# Editing a nanobody against N(4)-acetylcytidine amidohydrolase

The target is N(4)-acetylcytidine amidohydrolase from Gammaproteobacteria.

Target sequence: MDKITFFTRMERQILSGKKTATIRNKSESHYFAGQIVEAFTLEDSRKICQLEILGIESVEFEQLSRVHAKAENLPFVFMLKWILRKIYPTENSLYFIRFRVVEN

Starting nanobody binder, numbered sequentially along the chain: QLQLVESGGGLVQPGGSLRLSCAASGFSLSDNRLAWVRQPHGKGLEYIATIWPFEDFTWYSDSVKGRFTISRDNAKNTLYLQMNSLKPEDTAMYYCARLPNSMEDRKIEYKGQGTQVTVSS

The predicted pose of the binder on its target:
Amino acid sequence: MDKITFFTRMERQILSGKKTATIRNKSESHYFAGQIVEAFTLEDSRKICQLEILGIESVEFEQLSRVHAKAENLPFVFMLKWILRKIYPTENSLYFIRFRVVEN
Amino acid sequence: QLQLVESGGGLVQPGGSLRLSCAASGFSLSDNRLAWVRQPHGKGLEYIATIWPFEDFTWYSDSVKGRFTISRDNAKNTLYLQMNSLKPEDTAMYYCARLPNSMEDRKIEYKGQGTQVTVSS
């Protein structure tokens, strides 16, 4: 079963369509356009919804911009960069994974 | 040599409070995702609270939300769990744990030996 996990606090943002992408390192980015995945909360492994992967694009950390921050539902690029450095402290080659919620 | 040492457990009446402490050595709490997990006798582990290295990024299970607070003191390299409004159902061995900094992996990397909390009339 193909799965993707998110912080529990992101659940409402995903379901509402405010968060439309996630940025991952290489080892946590093995998806492809058109793939259907089940989204789970990281902390307690609870199902959120199904997502369709719309695309995966490589991005260097220094090239992160307002487009990436907006898709992550963050108001500022520096907030996105700060969070990513806490998750991936040494990773510079990242992957921008766009998705949508699969409608019932 | 990595160590996590829990303390502060004990016997308390329903409605009471306890504060658990977890002293870490061999690594910095400020760079790691941390959790409190508990194990009632004869049952599996339950993740009850997590805290990421970003200060306001916490999570609580529904069983403890509103009653328990995870926090840390980076200067003392110590993790805390403030437990209020304790119920008999909170009786368990409580462990602090280091988790991977990962969006997918929540396996426990290191866990202390635990401290017993018993809530009984």

However plausible they look, all structures and binding effects here are computed, not measured.

## 1. Mutant D56S

What does D56S do to binding? It impairs predicted binding.

Binder D56 hydrogen-bonds through its backbone to target R9. Serine could offer the same backbone, yet the mutant cannot be placed reliably on the target, so this contact does not explain the loss.

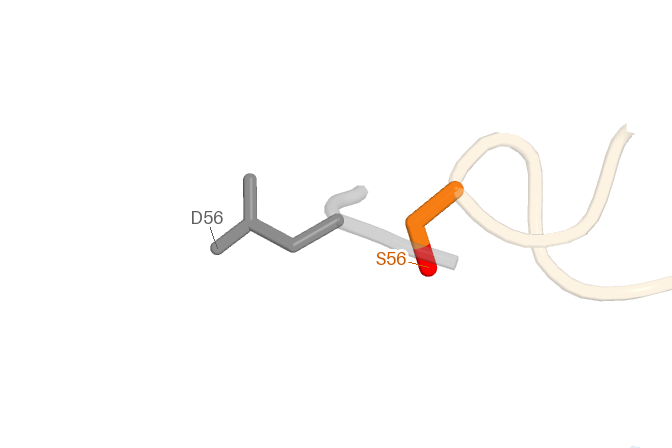
D56S, with the old side chain gray and the new one orange; target residues, blue in other close-ups, are too distant to appear. In every panel, a dashed line is a polar contact in that particular model; a bond that most other predictions lack is treated as absent in the text.

## 2. Mutant T50S

Does T50S weaken binding? No, predicted binding looks unaffected.

Both side chains only graze target E43, so the missing methyl group probably matters little. Binder R106 loses a hydrogen bond to target S45 at no evident cost. The starting design remains the running best.

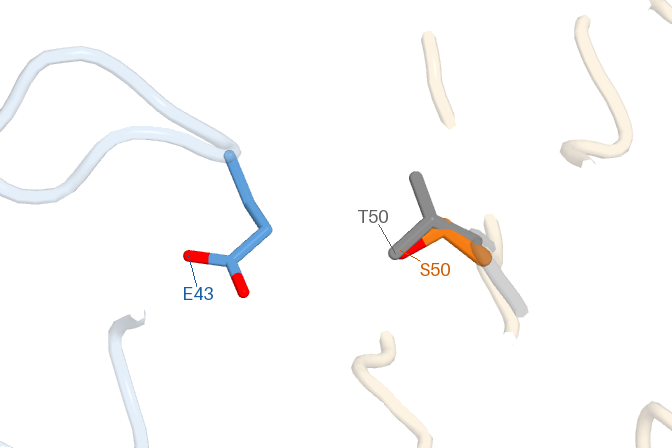
T50S beside target E43.

## 3. Mutant W52M

Does the W52M mutant bind more tightly than the running best? No, it is predicted to bind more weakly.

Binder W52 rests against target F7 and I87; with methionine, no convincing complex emerges. A flexible chain may be a poor substitute for a broad ring on these hydrophobic residues.

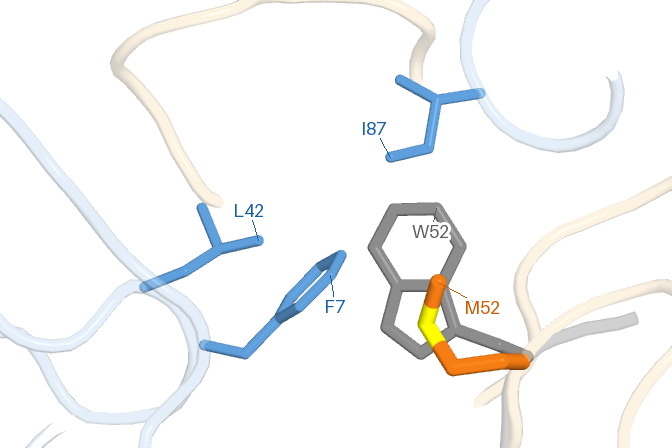
W52M overlaid on the earlier pose, with target F7, L42 and I87.

## 4. Mutant R33F, F54I, E104S

How do R33F, F54I and E104S affect complex formation? They are predicted to disfavour it.

In the running best, binder R33 touches target L42, and binder F54 meets target W82, I83 and K86. Binder E104 hydrogen-bonds to target Y31 but lies against the like-charged target E28. The mutant's placement is uncertain, and no single edit can be blamed from this comparison.

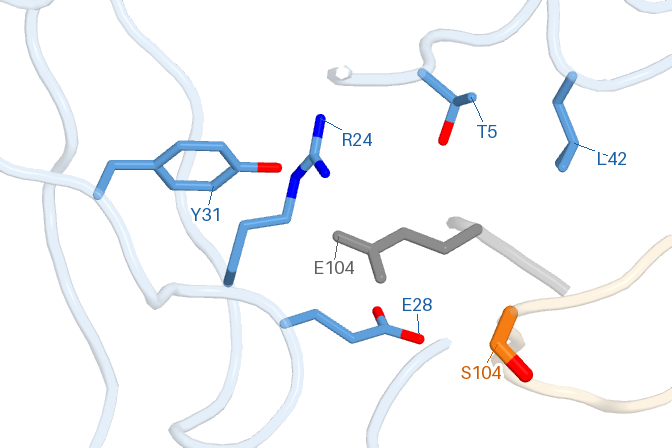
E104S overlaid on the earlier pose, near target R24, E28 and Y31.

## 5. Mutant W59N, M103E, R106L

What happens to binding with W59N, M103E and R106L? It is predicted to suffer.

Binder W59 covers target T8, E43 and D44, while binder M103 nestles among target F6, F7, R24 and I87. Binder R106 hydrogen-bonds to target S45 and the E43 backbone. The mutant has no dependable pose. Making the binder more negative near acidic target loops may contribute, as may losing the ring.

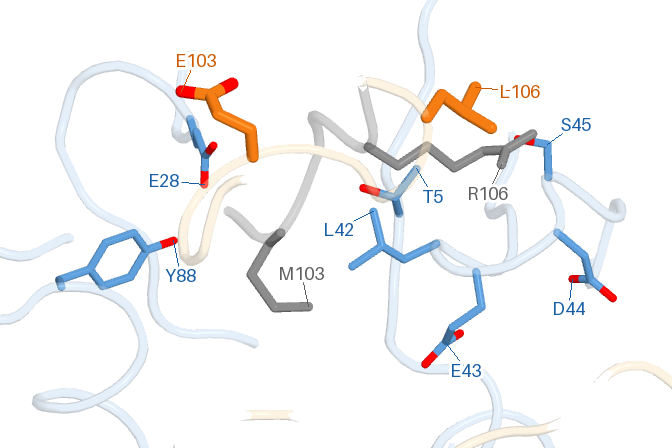
M103E and R106L overlaid on the earlier pose, near target E28, E43, D44 and S45.

## 6. Mutant W59R

Does W59R weaken binding? Yes, in the prediction it does.

Arginine might seem suited to target E43 and D44, but tryptophan's packing gives way to an unresolved interface. A broad, flat surface seems to matter more here than opposite charge.

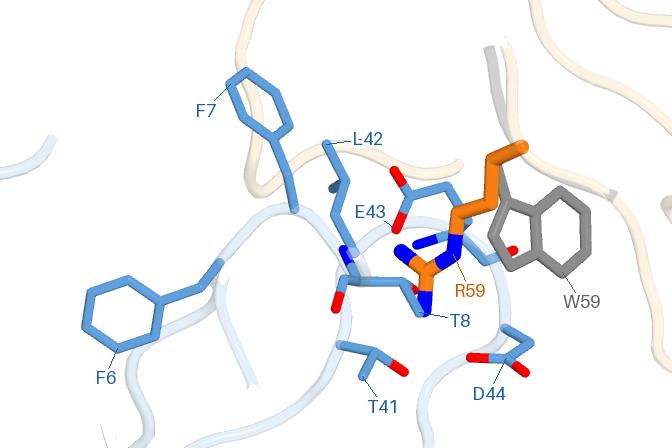
W59R overlaid on the earlier pose, near target T8, E43 and D44.

## 7. Mutant D105M

Does D105M give tighter binding than the running best? No, modelled binding is weaker.

Binder D105 merely brushes target L42, and the mutant settles into no clear position. So slight a contact leaves the result unexplained.

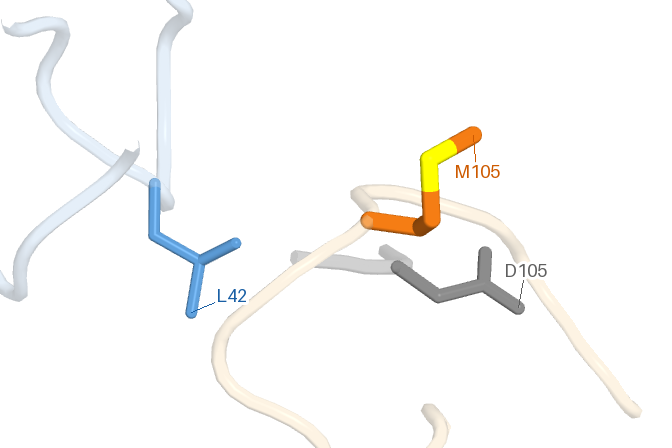
D105M beside target L42.

## 8. Mutant T50L

How does T50L affect complex formation? The complex is predicted to be less favoured.

Binder T50 scarcely reaches target E43, and the leucine mutant's contacts cannot be assigned reliably. Since serine is tolerated, this position may need something small or polar.

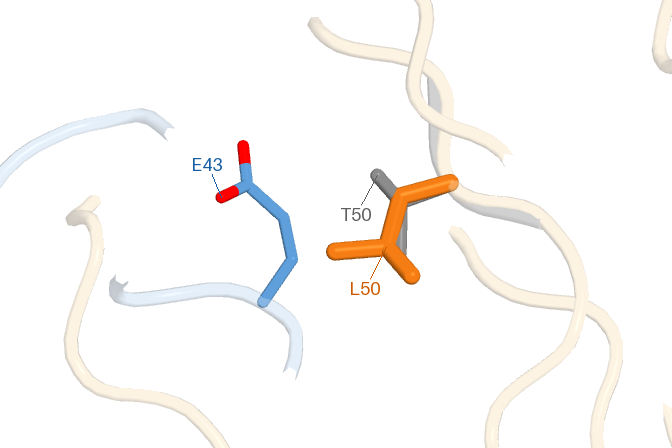
T50L overlaid on the earlier pose, with target E43.

## 9. Mutant F54I

What does F54I alone do to binding? Predicted binding declines.

Binder F54 leans on the target helix carrying W82, I83 and K86, whereas isoleucine yields no trustworthy pose. Both are hydrophobic, suggesting that the ring's shape or reach matters.

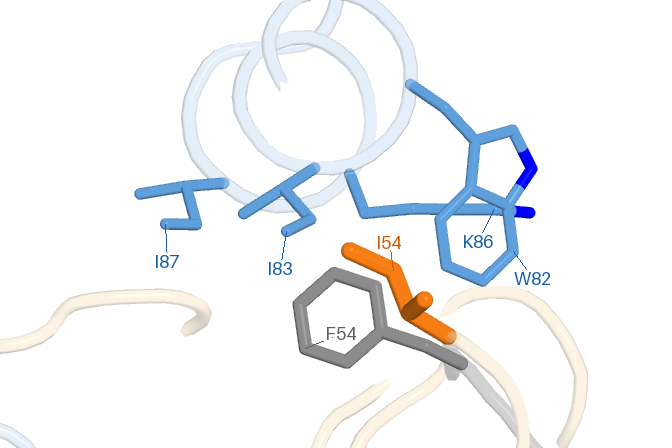
F54I overlaid on the earlier pose, with target W82, I83, K86 and I87.

## 10. Mutant P53I

Does P53I weaken binding? No, it is predicted to strengthen it.

Binder P53 contacts only target K86, but isoleucine also reaches W82 and I83. Wider hydrophobic coverage of the helix apparently outweighs the losses: binder F54 leaves target K86, and binder S102 and E104 lose hydrogen bonds to target E28 and Y31, respectively. P53I is carried forward.

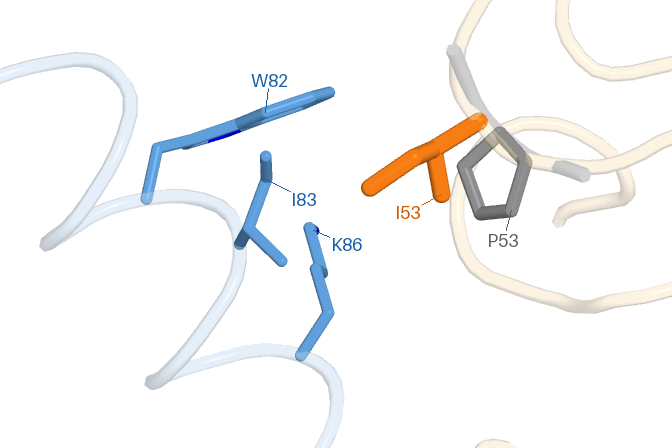
P53I with target W82, I83 and K86, the old binder overlaid on the new pose.

## 11. Mutant I53L, D56N, M103Q

With I53L, D56N and M103Q, does the nanobody bind more tightly than the running best? Yes, it is predicted to.

Binder L53 keeps target W82 and K86 but, like binder F54, loses I83. Binder N56 retains the backbone bond to target R9. Like methionine, binder Q103 fits against target F7, R24 and I87, but it adds hydrogen bonds to target T22, R24, Y88 and the I23 backbone. Its amide plausibly suits this partly polar pocket, although that effect is not isolated. All three edits are kept.

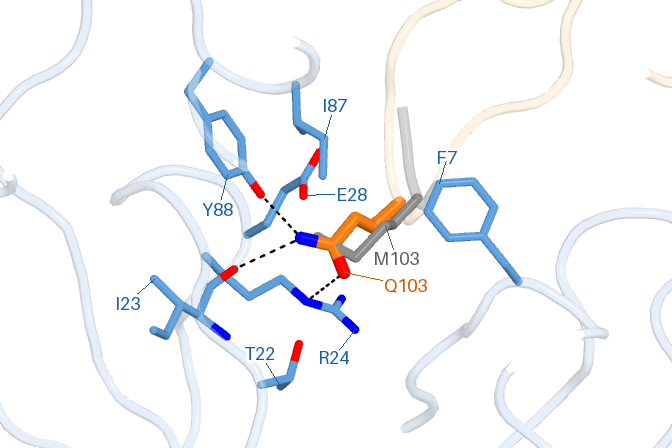
M103Q among target F7, T22, I23, R24, I87 and Y88.

## 12. Mutant L53I

How does L53I affect complex formation? It is predicted to leave it essentially unchanged.

Either isomer lies against target W82 and K86. This suggests that the preceding gain comes from D56N, M103Q or both. The running best keeps L53.

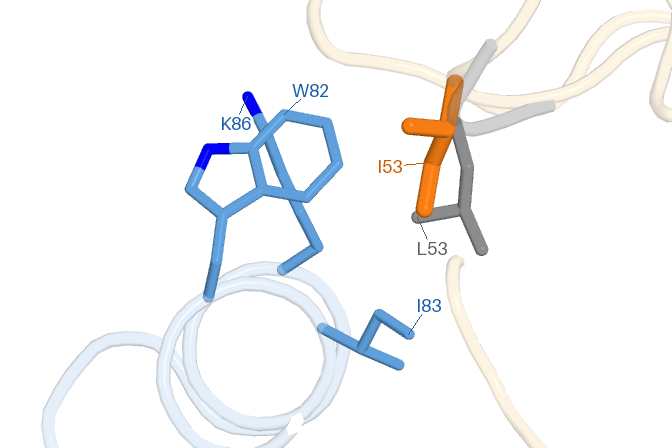
L53I beside target W82, I83 and K86.

## 13. Mutant E104T

What does E104T do to binding? It greatly improves predicted binding.

Binder E104 holds a negative charge against target E28. Threonine stays in contact and hydrogen-bonds to E28 instead. Replacing repulsion with a neutral donor probably explains the gain, even though binder S102 loses its own bond to that residue. E104T joins the running best.

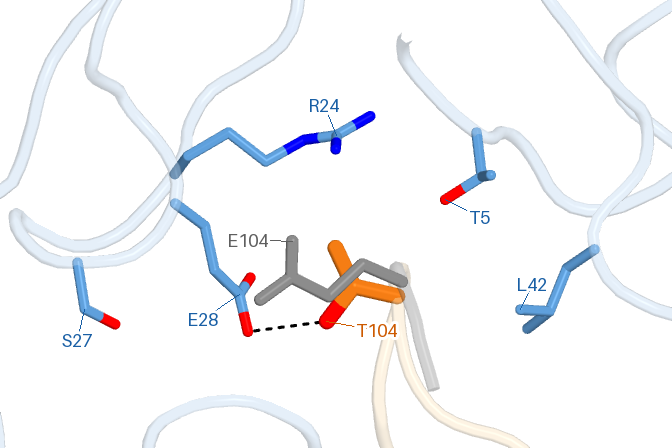
E104T near target R24, S27 and E28.

## 14. Mutant F57T, N101R, D105T

Do F57T, N101R and D105T weaken binding? Yes, predicted binding falls sharply.

Binder F57 spans target F7, R9 and M10, while threonine reaches only R9. Binder R101 keeps asparagine's bond to the target K86 backbone and adds contact with I87 and P89. Binder position 105 still just skims target L42. Elsewhere, binder N56 and Q103 lose hydrogen bonds. Removing the ring may loosen this whole region, but the edits' effects cannot be separated.

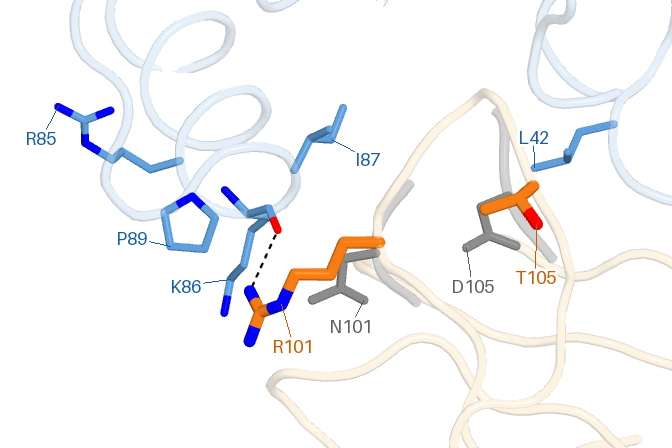
N101R and D105T near target L42, K86, I87 and P89.

## 15. Mutant D105F

Does the D105F mutant bind more tightly than the running best? No, computed binding is about the same.

Phenylalanine trades a glancing contact with target L42 for packing against E28, while binder F54 shifts from target W82 to R9. These changes may offset each other. The running best keeps D105.

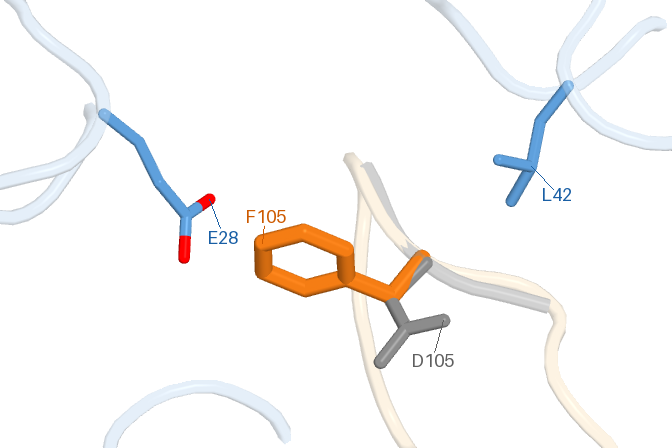
D105F with target E28 and L42.

## 16. Mutant R33F, L53M, W59N

How do R33F, L53M and W59N affect complex formation? They are predicted to disfavour it strongly.

Before the edits, binder R33 meets target F7, binder L53 meets target W82 and K86, and binder W59 covers target T8, E43 and D44. Afterwards, no credible arrangement is found. Losing tryptophan is a reasonable suspect given W59R, though the other edits may contribute.

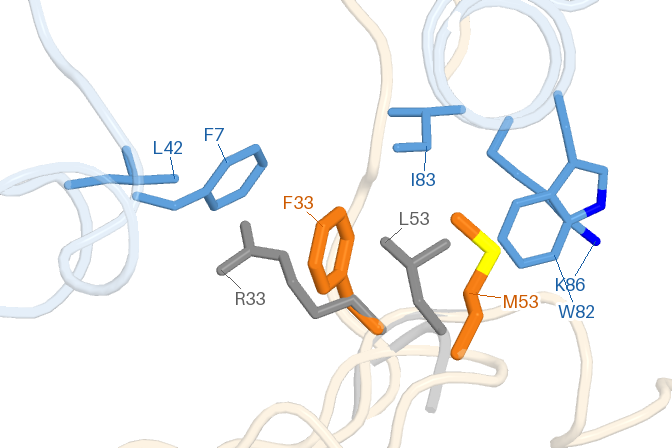
R33F and L53M overlaid on the earlier pose, near target F7, W82 and K86.

## The overall best and what the target wants

Mutant 13 ranks highest. It differs from the start by P53L, D56N, M103Q and E104T, and has far better predicted binding and a confidently modelled interface.

Its sequence: QLQLVESGGGLVQPGGSLRLSCAASGFSLSDNRLAWVRQPHGKGLEYIATIWLFENFTWYSDSVKGRFTISRDNAKNTLYLQMNSLKPEDTAMYYCARLPNSQTDRKIEYKGQGTQVTVSS

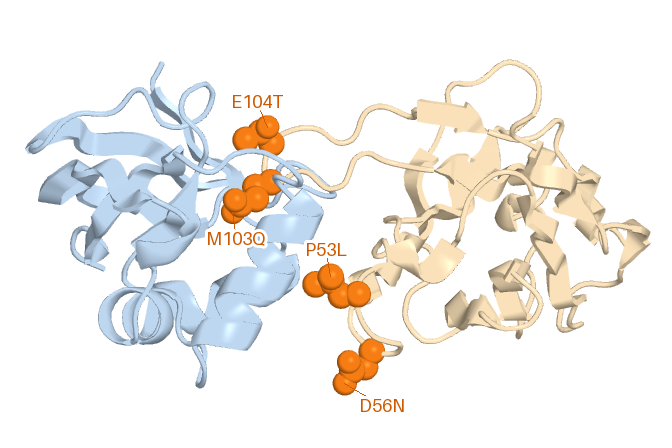
The final complex, with the target pale blue, the binder pale orange and side chains that differ from the start as orange spheres.

The predictions favour aromatic binder residues at 52, 54, 57 and 59, covering target F7 to M10, W82, I87 and the E43–D44 loop. Leucine or isoleucine at binder position 53 suits the target helix at W82 and K86.

They also favour neutral hydrogen-bonding side chains, most clearly threonine at 104, facing target E28. Glutamine at 103, reaching target T22, R24 and Y88, is favoured together with asparagine at 56. Binder D31 adds a salt bridge to target K86, while binder N101 and R106 bond to the target backbone at K86 and E43.

The predictions argue against removing those aromatic rings, placing negative charge beside target E28, shortening binder position 56 to serine, or enlarging position 50 to leucine. No edit tried at binder position 105 brings a predicted gain.